The target was an HU family DNA-binding protein from Acetobacteraceae: MSKALIIETIKSNIEITGVEATRLAGEILGALRDELVREGRLGLPEIGSLTVRERAARSGFNPRTQEKIKIKAGVAFKFRPSVSMKTDAHASLKKAKRKAAKG

The starting binder was an 83-residue miniprotein: MLSREERRERIRRIRFLIRLLQILAKRLIRKLREAQKSGNEEAARRARKELKEVMKLLKKISKKSGFKDSDFFERFFRIFKKA

The site on the target combined a nonpolar patch, including Ile10, Ile14, Leu24, Ile28, Ala31 and Leu32, with polar Asn13 and acidic residues such as Asp34, Glu35 and Glu46. The binder laid its first helix across this surface, with its second helix alongside. All structures and binding effects here were computed, and would need experiments to confirm them.

The first design was Arg12→Asn/Ile61→Val. In the starting binder, our initial baseline, Arg12 grazed target Glu46 and Ile61 rested on target Ile14. The variant was predicted to bind much like the baseline. Asn12 packed on Glu46 and the smaller valine still reached Ile14, while polar contacts elsewhere came and went with no apparent net gain.

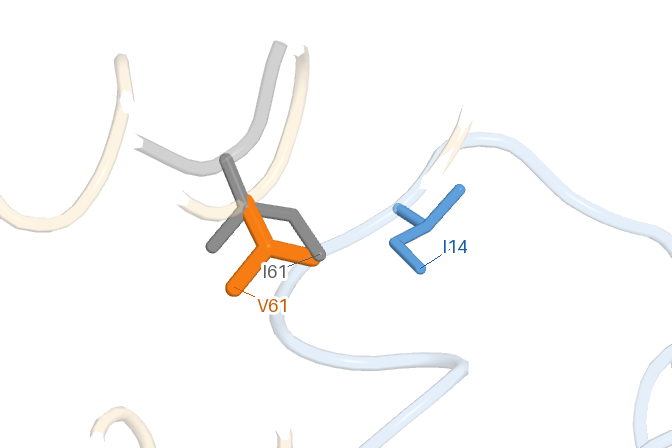
Ile61→Val beside target Ile14, with the old side chain in gray, the new one in orange and target residues in blue. Dashes in these pictures mark polar contacts in a single prediction; the description keeps to bonds found in a majority of the models.

Next came Arg10→Trp/Leu17→Met. Arg10 had lightly touched target Asn13, and Leu17 had packed against target Ile10. After these substitutions, the predicted affinity was lower. No reliable pose emerged, so neither the bulky ring nor the flexible methionine could be singled out.

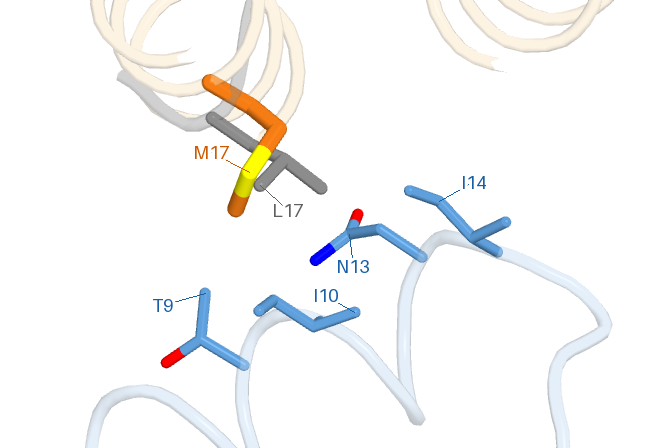
Leu17→Met with target Thr9, Ile10, Asn13 and Ile14.

Arg10→Tyr/Arg27→Leu replaced the same arginine near target Asn13, plus one that lay on target Ala31 and formed a salt bridge with Asp34. The target was expected to find this a far looser partner. The model could not place the binder confidently. Leucine cannot pair with an aspartate, which may have mattered, though the tyrosine could also have been responsible.

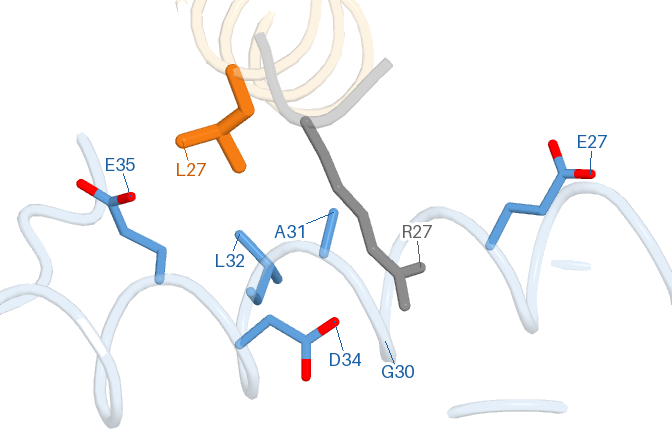
Arg27→Leu with target Glu27, Ala31, Asp34 and their neighbors.

Leu21→Met changed a residue that sat against target Leu24. For this binder, the substitution was computed to be roughly binding-neutral. Methionine only brushed Leu24 and Ile28, apparently keeping the spot greasy without filling it any better.

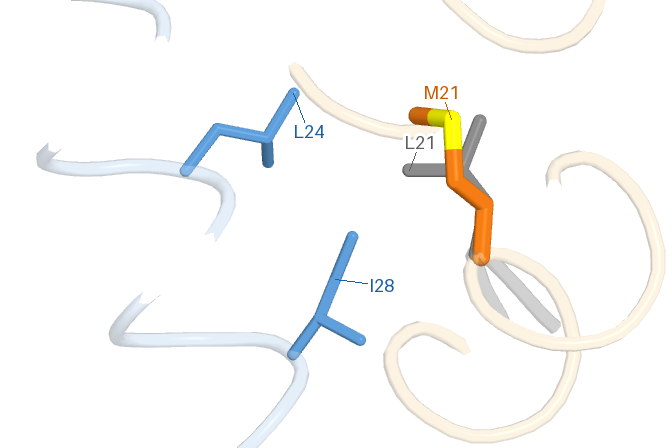
Leu21→Met with target Leu24 and Ile28.

In Arg8→Lys/Phe73→Val, neither original residue, in the first and third helices respectively, had a lasting contact with the target. With both substitutions, the binder was predicted to bind about as before. The replacements also stayed clear of the target, which probably explained the indifference.

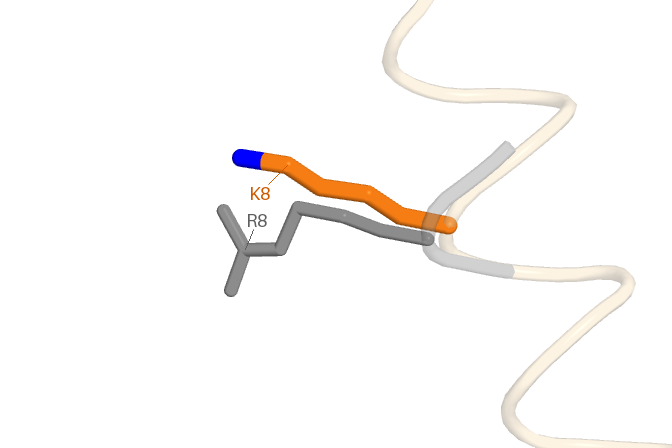
Arg8→Lys, with no target residue near enough to draw.

Ile61→Glu returned to the second-helix residue that covered target Ile14. In the modelled complex, this was an affinity-reducing change. There was no dependable pose to inspect, but pressing a carboxylate against a hydrocarbon side chain would cost it water without offering a charged partner.

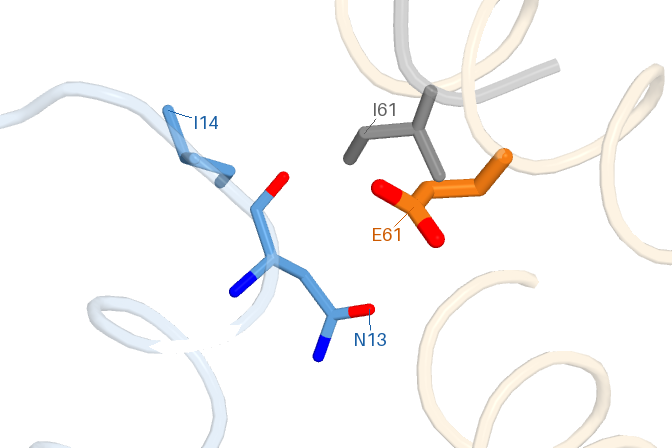
Ile61→Glu with target Asn13 and Ile14.

Arg8→Lys/Ile61→Leu combined the arginine away from the interface with that same contact on target Ile14. This design was predicted to bind more tightly, and it became the baseline. Leu61 packed on both Asn13 and Ile14 of the target, while Lys8 made no steady contact. Binder Phe16 reached target Met1 and binder Lys64 hydrogen-bonded to the backbone of target Asn13, although binder Arg15 lost its salt bridge to target Glu46. Leucine's different branching seemed the likelier cause, but it was never tested alone.

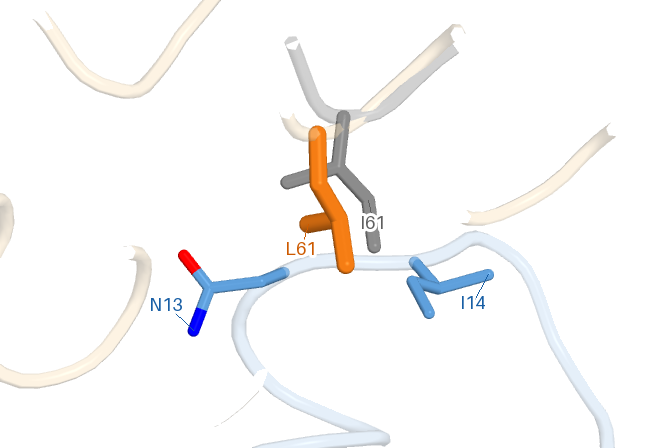
Ile61→Leu with target Asn13 and Ile14.

Arg13→Gln altered a binder residue that had only skimmed target Thr9. After this substitution, the computed affinity was higher, and it was carried forward into the baseline. Gln13 packed on Thr9 and hydrogen-bonded to target Asn13, which binder Leu17 now touched too. A shorter, neutral amide plausibly suited these uncharged polar neighbors better than a long cation.

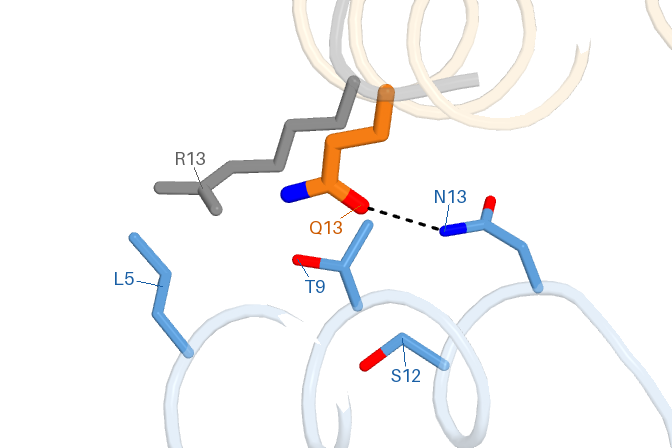
Arg13→Gln with target Leu5, Thr9, Ser12 and Asn13.

Then came Ile14→Leu/Glu50→Asp. The binder's Ile14 had packed on target Asn13, and Glu50 had sat near the like charge of target Glu27. The target was predicted to find this a looser partner. Leu14 still met Asn13, and Asp50 grazed target Arg23. However, binder Arg10 and Gln13 both lost hydrogen bonds to Asn13, and Gln13 left target Thr9. Reshaping position 14 may have disturbed those neighbors, though the two substitutions were not separated.

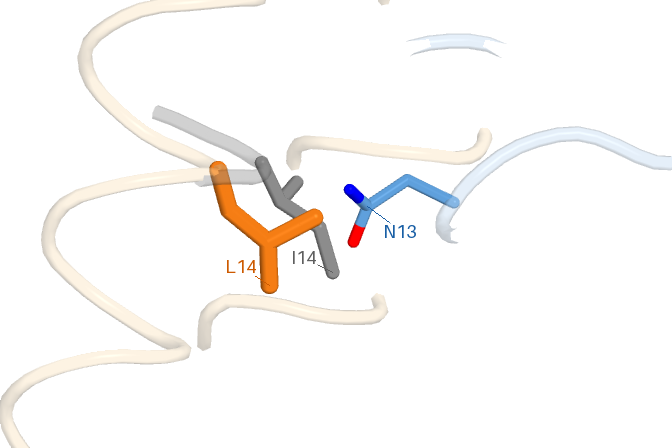
The binder's Ile14→Leu beside target Asn13.

Arg10→Gln/Phe77→Arg replaced the arginine that now hydrogen-bonded to target Asn13, and a third-helix residue with no stable target contact. For this binder, the pair was modelled as essentially binding-neutral. Gln10 made only glancing contact with Asn13, and Arg77 stayed off the target. Arg10's hydrogen bond thus seemed dispensable.

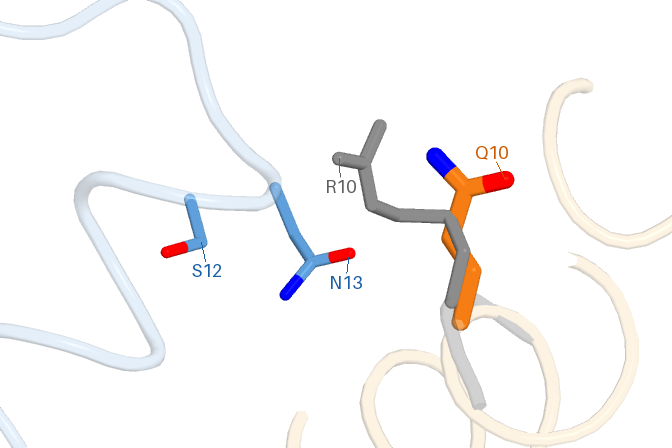
Arg10→Gln with target Ser12 and Asn13.

Leu61→Val/Lys64→Ala changed the second helix where Leu61 lay on target Ile14 and Lys64 bonded to the backbone of target Asn13. With these in place, the binder was predicted to bind far more loosely. Val61 still touched Ile14, but Ala64 reached nothing. Binder Arg10 lost its bond to Asn13, and new contacts elsewhere, including binder Leu57 on target Leu24, did not compensate. Valine had been tolerated earlier with Lys64 present, so losing the lysine, or shortening both side chains together, was a plausible cause.

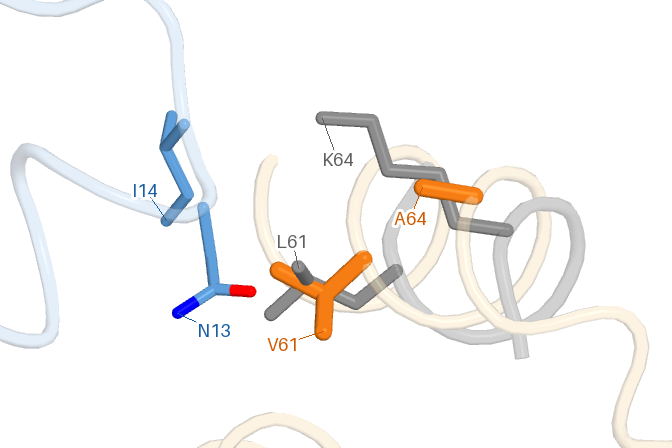
Leu61→Val/Lys64→Ala with target Asn13 and Ile14.

Arg10→Gln/Glu50→Ser revisited the hydrogen bond to target Asn13 and the acid near target Glu27. In the computed complex, this was an approximately affinity-neutral change. Gln10 again brushed Asn13, and Ser50 had no steady partner. Removing the like-charge pairing brought no evident reward, suggesting that it had cost little.

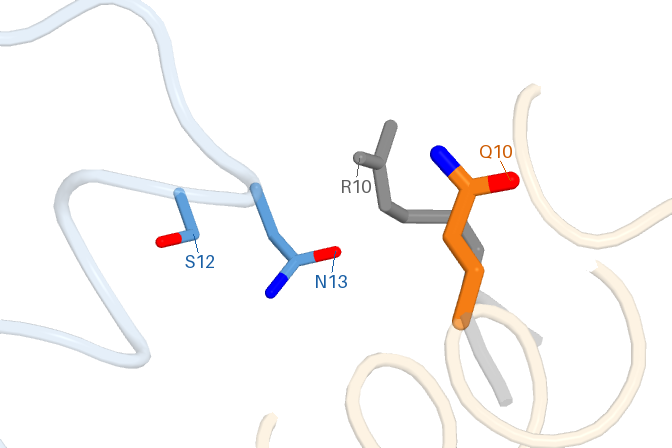
Arg10→Gln beside Ser12 and Asn13 of the target.

Lys49→Glu/Lys81→Met altered lysines in the second and third helices, neither of which engaged the target. The variant was expected to bind just about like the baseline. The new residues stayed out of contact, so even a charge reversal apparently went unnoticed there.

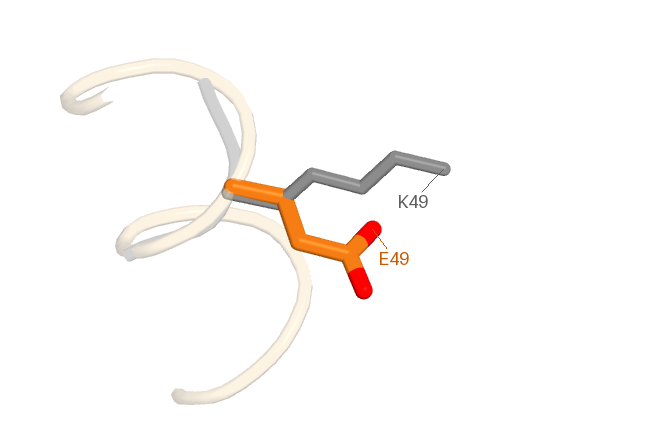
Lys49→Glu, with no target residue within drawing range.

Ile14→His/Leu21→Val changed the binder residues resting on target Asn13 and target Leu24, respectively. Afterward, the predicted affinity was much lower. The binding geometry was too uncertain to read. A polar ring at 14 or a shorter side chain at 21 could each have spoiled the packing.

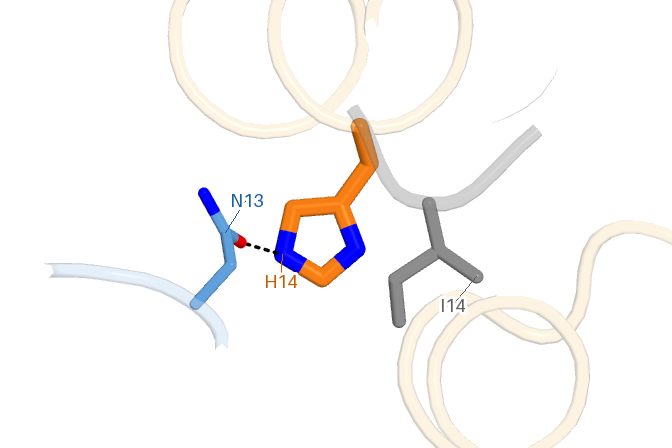
The binder's Ile14→His next to target Asn13.

Arg27→Lys replaced a side chain that formed salt bridges with target Glu27 and Asp34 while lying across Gly30 and Ala31. The target was predicted to find this a practically unchanged partner. Lys27 kept the Asp34 bridge and the Ala31 packing, so a positive charge on a long stalk seemed sufficient.

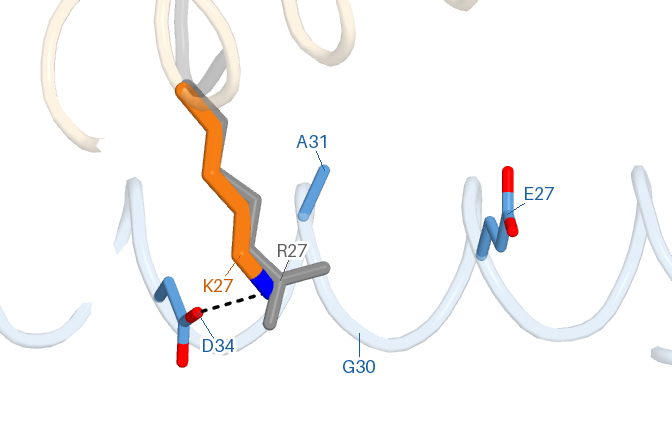
Arg27→Lys with target Glu27, Gly30, Ala31 and Asp34.

Leu20→Ala/Leu21→Phe changed adjacent residues, with Leu20 packed on target Ile28 and Leu32, and Leu21 on target Leu24. For this binder, the pair was predicted to help binding, and it became the baseline. Ala20 kept only Ile28, while Phe21 spread across target Ile14, Leu24 and Ile28. Salt bridges formed from binder Arg15 to target Glu46 and from binder Glu53 to target Arg23, although binder Ile14 and Phe16 lost some packing. The ring may have filled the nonpolar patch while alanine made room, but neither was tried alone.

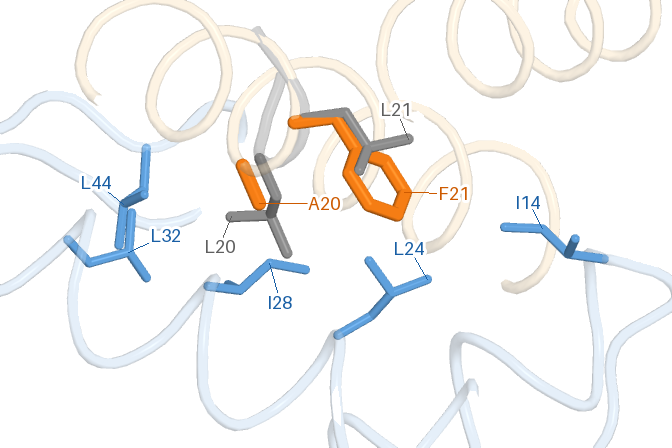
Leu20→Ala/Leu21→Phe with target Ile14, Leu24, Ile28, Leu32 and Leu44.

That design, carrying Arg8→Lys/Arg13→Gln/Leu20→Ala/Leu21→Phe/Ile61→Leu, was the best overall, with a confidently modelled interface and far better predicted binding than the start: MLSREERKERIRQIRFLIRAFQILAKRLIRKLREAQKSGNEEAARRARKELKEVMKLLKKLSKKSGFKDSDFFERFFRIFKKA

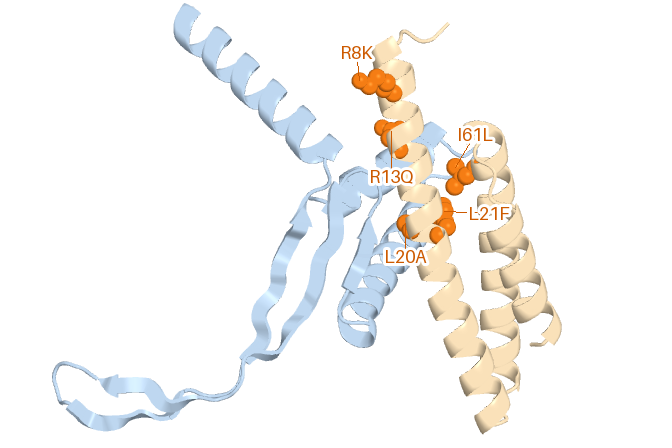
The whole final complex, with the target in pale blue, the binder in pale orange and side chains that differ from the start as orange spheres.

So what did this target want? The predictions favored a nonpolar center, with binder Leu17, Ile23 and Leu24 lining the interface and a large Phe21 paired with a small Ala20. Target Ile14 was best covered by hydrocarbon, from binder Phe21, Leu57 and Leu61. Around target Asn13, the favored arrangement was a neutral amide at binder position 13, isoleucine at 14 and Lys64 reaching the target backbone.

At the acidic rim, the favored designs kept positive side chains: binder Arg12 and Arg15 toward target Glu46, Lys26 toward target Glu35 and Glu39, and arginine or lysine at 27 toward target Asp34. Substitutions away from the interface appeared to offer little.

The predictions argued against an acid at binder position 61, and against shortening 61 and 64 together. Aromatic rings at 10, methionine at 17, leucine at 27, replacements at 14, valine at 21 and aspartate at 50 also warranted caution, although each appeared only alongside another substitution.